# Fitting a minibinder to a helical face of RecX

A phenylalanine sat in the middle of this site on the regulatory protein RecX from Thermicanus, with leucines and charged side chains around it. A 90-residue minibinder met that surface with its first and third helices.

Target sequence: MKGGRMVGGKGEHYRVEKLTEKGEGRWRIFLSNGEEIEVEEEVVIDHRLLPGQEISSSILDEVDNLNRVASGYGKAISYLSYRPRSTAEVKQYLIGKGYEREAAMILKRLEEKGYLDDRTFAATWVRDRLALKPRGSLLLRKELEEKGIREEWIEEALSTVRPEMEEEEALRLGRKKIATLRGREWDEIKGRLLRYLFQKGYSFPVIESILPTLKEDFRREEE

Starting binder: NDDDDSELIAELEYELYLQSKGSIEYTKEEADKAIKEGKISEEEYEEILELIKNVPLAVKEYEDNDGNVDDKSFEYLLGVLIIGHILAGL

Here is the predicted structure of the unmutated complex.
Amino acid sequence: MKGGRMVGGKGEHYRVEKLTEKGEGRWRIFLSNGEEIEVEEEVVIDHRLLPGQEISSSILDEVDNLNRVASGYGKAISYLSYRPRSTAEVKQYLIGKGYEREAAMILKRLEEKGYLDDRTFAATWVRDRLALKPRGSLLLRKELEEKGIREEWIEEALSTVRPEMEEEEALRLGRKKIATLRGREWDEIKGRLLRYLFQKGYSFPVIESILPTLKEDFRREEE
Amino acid sequence: NDDDDSELIAELEYELYLQSKGSIEYTKEEADKAIKEGKISEEEYEEILELIKNVPLAVKEYEDNDGNVDDKSFEYLLGVLIIGHILAGL
């Protein structure tokens, strides 16, 4: 059974007996079979749902589909109001709410209205995640892949991470890590440092580039 | 936590595992070239061979302990990749 309407039940025509305005562009339609449906004003106009009109079951099915799209769209807007979301995130949300069949139309409408933009999402994600705490490009890539972002937009977003800034961040994290390991020998510190920086998502070239500086810093502090 | 950082970190460590298993031969080739060209000492060469020798044991430990290895074993896994890269730049 779909929405509030049983598809193909009688194969009959129904008469619109009454319309009442619900406000904000929504209308309630009372049908000759005793059922009530709620629709957007655009639907009333497009299908001329006026008192005395007869409508087929195929028109009722179309109205039900449009109502489900409108309902799912509203839920998606609420979901988006909490924080920016990727298209894949909203799609999974809609599927989980029972809008799998309608999801493609809802997503397209959201995109057309500017509520979804994966290119901008990726750029914003990289900027905001780095503002919260340092992260290497490998971790940021994995995060964006998990969000379902196209590789083209991932590459573009990561291209804004300047190599010298990434090295500076890794160096700062490495210095902080070394400070927590006072009293240990360099060979032990090196092992923990490599694991730590790799787990933060820094690439081999970045780690390689800063190791000599970290080793020299360690030597000077022991003096 | 809700952004799954720990799962993403585990994926990175697994990728390191796979890459380290594949990089032993490459790193040995670069080390052989470097000592032949006089770019590294005999002592440095022996240290690199010891690193390469220990990667298979570190891989086995990772597999036997559901991805939980000590820092020394992790150093062997990461070290073969870093050393191979450094030597290739010589």

The structures and outcomes here were all computed, so each verdict reflects a predicted interface rather than a measurement.

That central residue was the target's Phe198, touched at the start by binder Leu12 and Leu16 from helix 1 and Phe74 and Leu78 from helix 3. Nearby, binder Asp71 formed salt bridges with target Arg192 and Arg195. Each step was made on the best design so far and compared with it.

## Helix 1 and the start of helix 3

The first step combined L12S and L16M, and computed binding went up sharply. Binder Leu12 had rested against target Lys142 and Phe198, whereas the smaller serine reached only Phe198. Met16 lay on Phe198 as Leu16 had. Elsewhere, binder Glu13 traded its salt bridge with target Arg195 for contact with Phe198, and the backbone of binder Asp70 gained a hydrogen bond to Arg195.

A flexible methionine may fit an aromatic ring better than a branched leucine, but this step alone could not divide the credit. Both substitutions were carried forward.

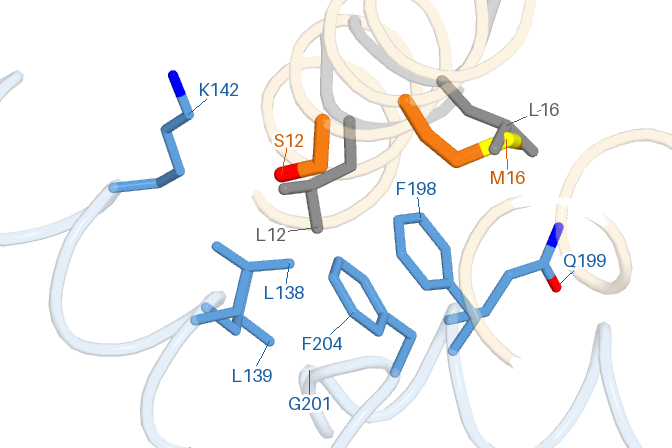
L12S and L16M near target Lys142 and Phe198, with old side chains in gray, new ones in orange and target residues in blue. Each close-up shows one of several predicted models, with close polar atoms joined by dashes; the discussion ignores those that don't recur across predictions.

Next came E11D with K72E, a pair predicted to be strongly deleterious. Binder Glu11 had formed a salt bridge with target Lys142, while Lys72, on binder helix 3, only grazed target Asp187. The variant could not be placed reliably and was dropped. Aspartate may have been too short for the bridge, or the new glutamate may have repelled Asp187, but neither change was tested alone.

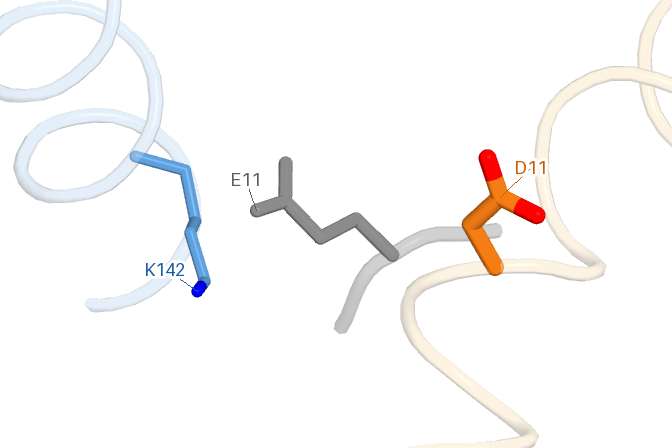
E11D beside target Lys142, with the variant laid onto the earlier design's pose.

With L8E, predicted binding was reduced. Binder Leu8 had nestled among target Leu139, Lys142, Glu143 and Glu146. Glutamate still touched Lys142 and Glu143, but it lost Leu139 and brought a negative charge close to Glu146. Exchanging hydrophobic contact for repulsion probably accounted for the loss, and Leu8 stayed.

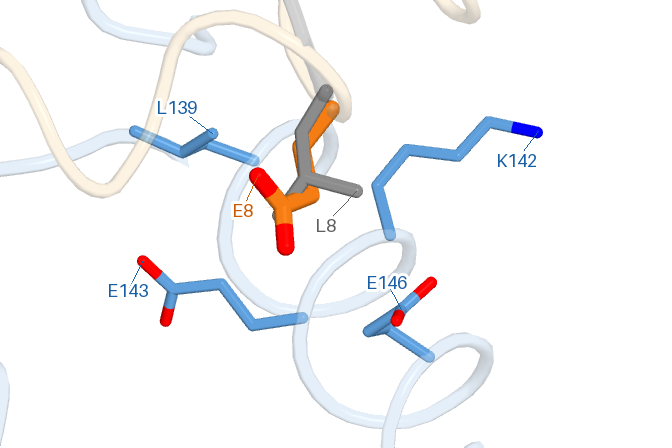
L8E among target Leu139, Lys142, Glu143 and Glu146.

E11S was predicted to be neutral. The binder's salt bridge to target Lys142 became a hydrogen bond from serine, which apparently served about as well. This suggested that losing the bridge would not by itself explain the earlier result for E11D with K72E. The best design so far kept Glu11.

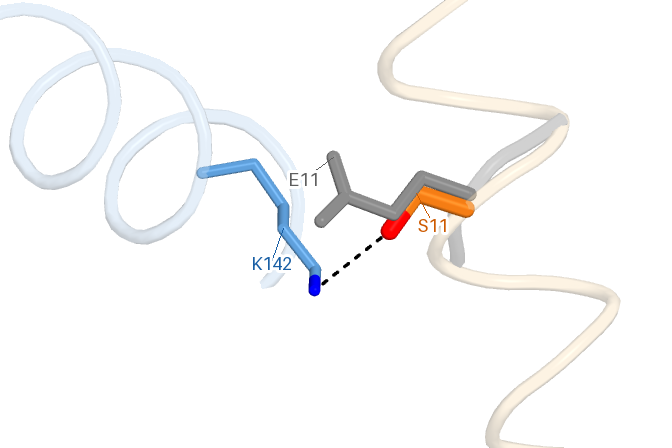
E11S next to target Lys142.

After E13I, computed binding was essentially unchanged. Binder Glu13 had leaned on target Phe198 and hydrogen-bonded to Gln199, and isoleucine preserved only the contact with the ring. A salt bridge between binder Asp2 and target Lys133 also disappeared. Those polar links seemed dispensable, or else a greasier contact made up for them. The substitution was not adopted.

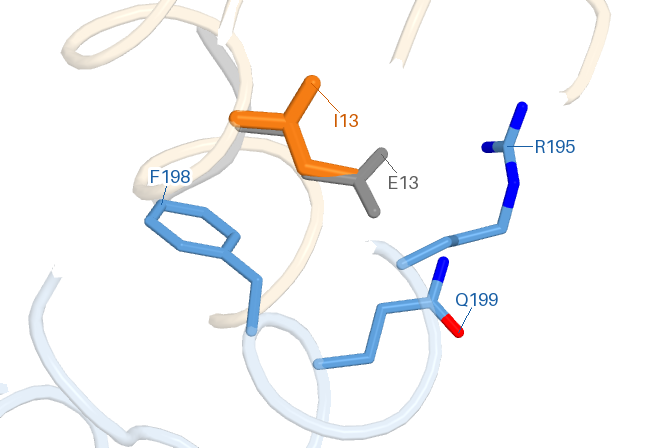
E13I with target Arg195, Phe198 and Gln199.

## Helix 3 against target Leu194 and Arg195

The next step, F74L, was expected to hurt binding badly. Binder Phe74 had lain across target Leu194, Arg195 and Phe198, and with leucine there the prediction found no dependable binding arrangement. Leucine is hydrophobic too, so the likely loss was the size and flat face of the ring, which can lie along an arginine side chain while meeting another aromatic. Phe74 was retained.

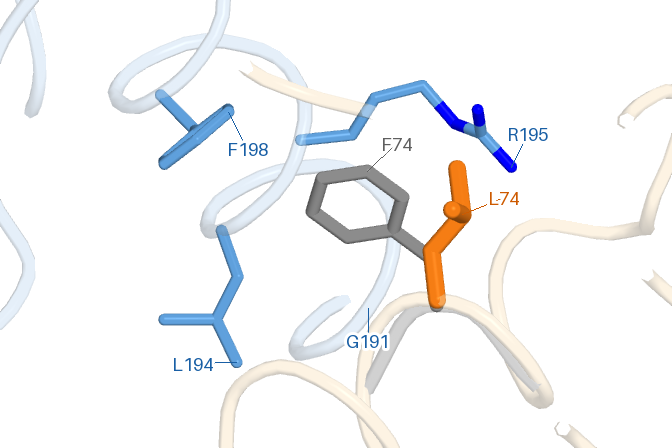
F74L laid onto the earlier design's pose, near target Leu194, Arg195 and Phe198.

When E11R and F74I were made together, computed binding went down steeply. No trustworthy complex emerged, and both were discarded. Arginine at binder position 11 put a positive charge where glutamate had paired with target Lys142, while isoleucine removed the ring at position 74. Either could have contributed, although F74L suggested that losing the ring might be enough.

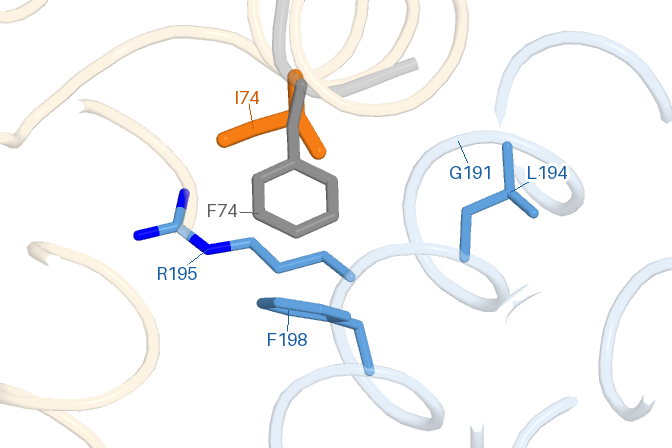
F74I with target Gly191, Leu194, Arg195 and Phe198.

F74A greatly reduced predicted binding. The binder's placement was again uncertain, leaving no new contacts to inspect. Alanine's methyl group presumably could not fill the space that the ring had occupied against target Leu194, Arg195 and Phe198. It was set aside.

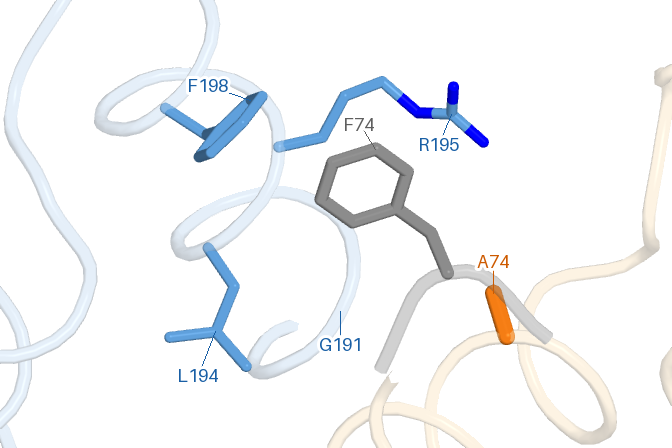
F74A superimposed on the earlier design's pose, facing target Leu194, Arg195 and Phe198.

F74H followed and was predicted to be highly deleterious. Histidine offered a flat aromatic ring in place of binder Phe74, yet it gave no convincing docked structure. Because that ring is smaller and much more polar, the position appeared to need hydrophobic bulk as well as flatness. The best design so far still held only L12S and L16M.

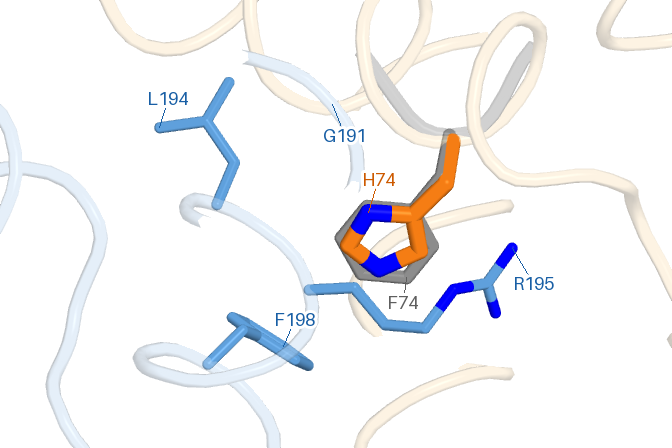
F74H overlaid on the earlier design's pose, beside target Leu194, Arg195 and Phe198.

## Between target Leu138 and Phe198

With S12L, predicted binding was improved. Binder Ser12 had touched only target Phe198, whereas leucine also reached Leu138, Leu139 and Lys142. It probably helped by filling the hydrophobic space between these two stretches of the target, and it was carried forward.

Restoring the original leucine also clarified the first step. The binder now differed from the start only by L16M, so the earlier predicted gain could be assigned to methionine, with serine acting as a drag on it.

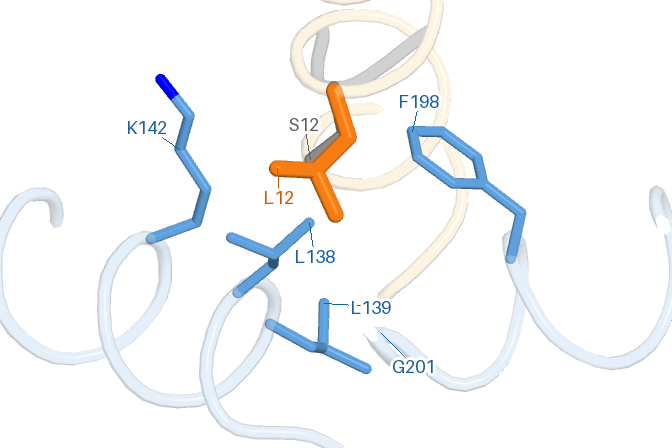
S12L among target Leu138, Leu139, Lys142 and Phe198.

## Helix 3 along target Lys190 to Arg195

F74W arrived together with E75W, and computed binding went down. Binder Trp74 kept contact with target Arg195 but lost Leu194 and Phe198. Trp75 touched target Lys190 and Leu194 as Glu75 had, but no longer Gly191. The backbone hydrogen bonds from binder Val69 and Asp70 to Arg195 vanished too. The bulky rings may have nudged this part of the binder out of position, though their separate effects were unknown. Neither was kept.

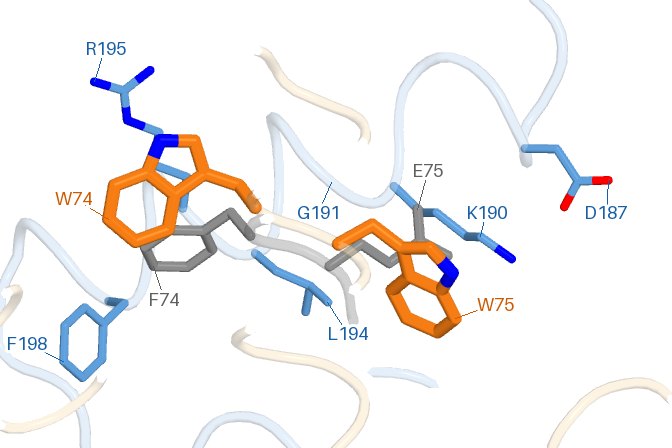
F74W and E75W with target Lys190, Gly191, Leu194, Arg195 and Phe198.

The combination of F74Q and E75S was expected to hurt severely. Binder Gln74 was left touching only target Arg195, and Ser75 only Gly191, so both had let go of Leu194, and position 74 had lost Phe198 as well. Binder Glu13 regained its salt bridge to Arg195, while Asp70 lost its backbone hydrogen bond. Reduced nonpolar packing was a plausible cause, consistent with the other changes at position 74, but serine's share could not be separated. The pair was dropped.

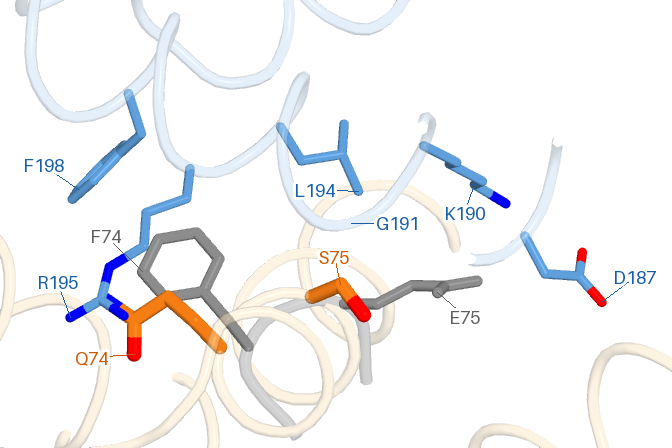
F74Q and E75S near target Lys190, Gly191, Leu194, Arg195 and Phe198.

## From target Leu139 across to Phe204 and Glu208

L8F left predicted binding about where it was. Phenylalanine preserved binder Leu8's contacts with target Leu139, Lys142 and Glu143 and added Glu146, which leucine did not reach in the best design so far. Taken with L8E, this suggested that the position suited a hydrophobic side chain but gained little from extra size. Leucine remained.

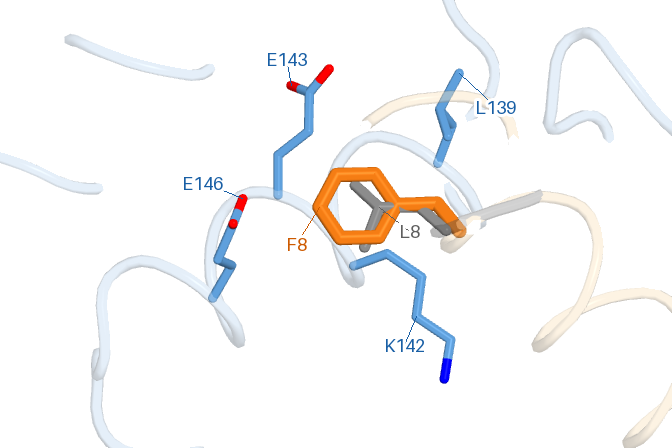
L8F against target Leu139, Lys142, Glu143 and Glu146.

L12Y and I86R, made in one step, were predicted to be neutral. Binder Tyr12 kept leucine's contacts and formed hydrogen bonds to the target backbone at Phe198, Gln199 and Gly201. Binder Arg86 rested on target Glu208 as isoleucine had, without forming a salt bridge. The new hydrogen bonds may only have repaid the cost of removing water from polar groups, or the substitutions may have offset each other. Neither was carried forward.

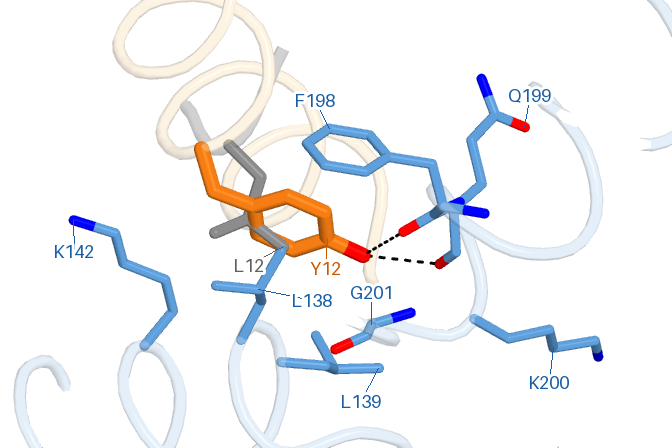
L12Y with target Leu138, Leu139, Lys142, Phe198, Gln199 and Gly201.

For Q19I, computed binding fell a long way. Binder Gln19, on helix 1, had only brushed target Phe204, yet the isoleucine variant could not be positioned with confidence. So faint a contact did not explain the result. A beta-branched side chain might have disturbed the binder's own helix or packing, but that was conjecture. Glutamine stayed.

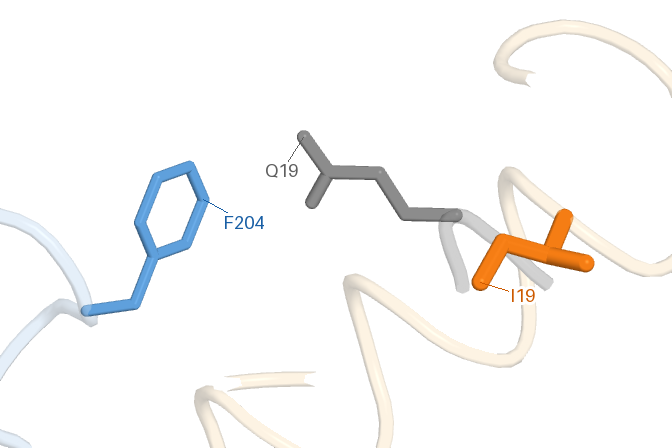
Q19I near target Phe204, with the variant laid onto the earlier design's pose.

L78M was expected neither to help nor to hurt. Binder Leu78 had contacted target Leu194 and Phe198, and the longer methionine extended to Phe204 and Ile207 as well. Binder Ile82 gained contact with Phe204, while binder His85 lost target Pro205. Either hydrophobic side chain seemed adequate here, and Leu78 was retained.

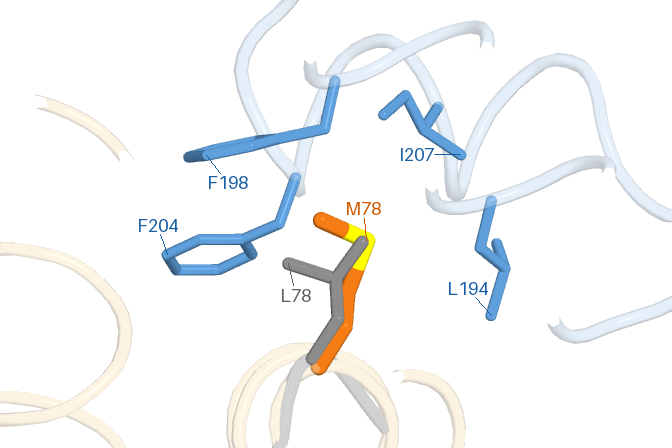
L78M among target Leu194, Phe198, Phe204 and Ile207.

## The interface as a whole

The best design overall was the one produced by S12L: NDDDDSELIAELEYEMYLQSKGSIEYTKEEADKAIKEGKISEEEYEEILELIKNVPLAVKEYEDNDGNVDDKSFEYLLGVLIIGHILAGL

Its only difference from the start was L16M, and its predicted binding was greatly improved. Both leucine and methionine touched target Phe198, so the contacts at that position did not explain the size of the gain.

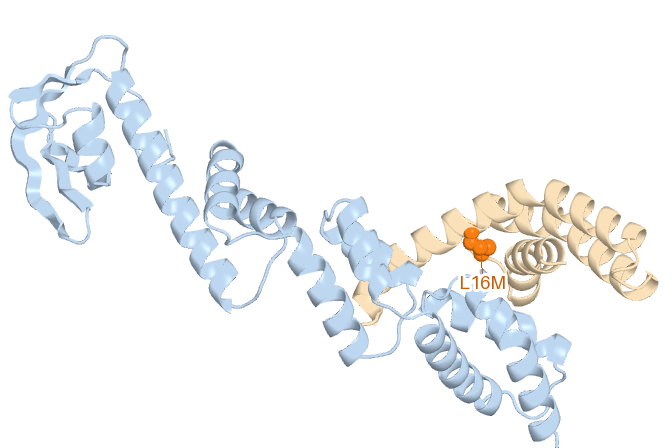
The final complex, with the target in pale blue, the binder in pale orange and the L16M side chain as orange spheres.

The predictions favored a binder that surrounded target Phe198 and the neighboring leucines with hydrophobic side chains: methionine at binder position 16, phenylalanine at 74, leucine rather than serine at 12, and leucine or methionine at 78. Position 8 accepted leucine or phenylalanine against target Leu139. Binder Asp71 paired with target Arg192 and Arg195 in both the starting and final designs, though it was never varied, while positions 11 and 13 tolerated serine and isoleucine, respectively.

The predictions argued against a smaller or more polar residue at binder position 74, paired tryptophans at 74 and 75, a negative charge at 8 beside target Glu146, isoleucine at 19, and E11D combined with K72E. Once the hydrophobic patch was covered, the larger side chains tried there brought no predicted gain.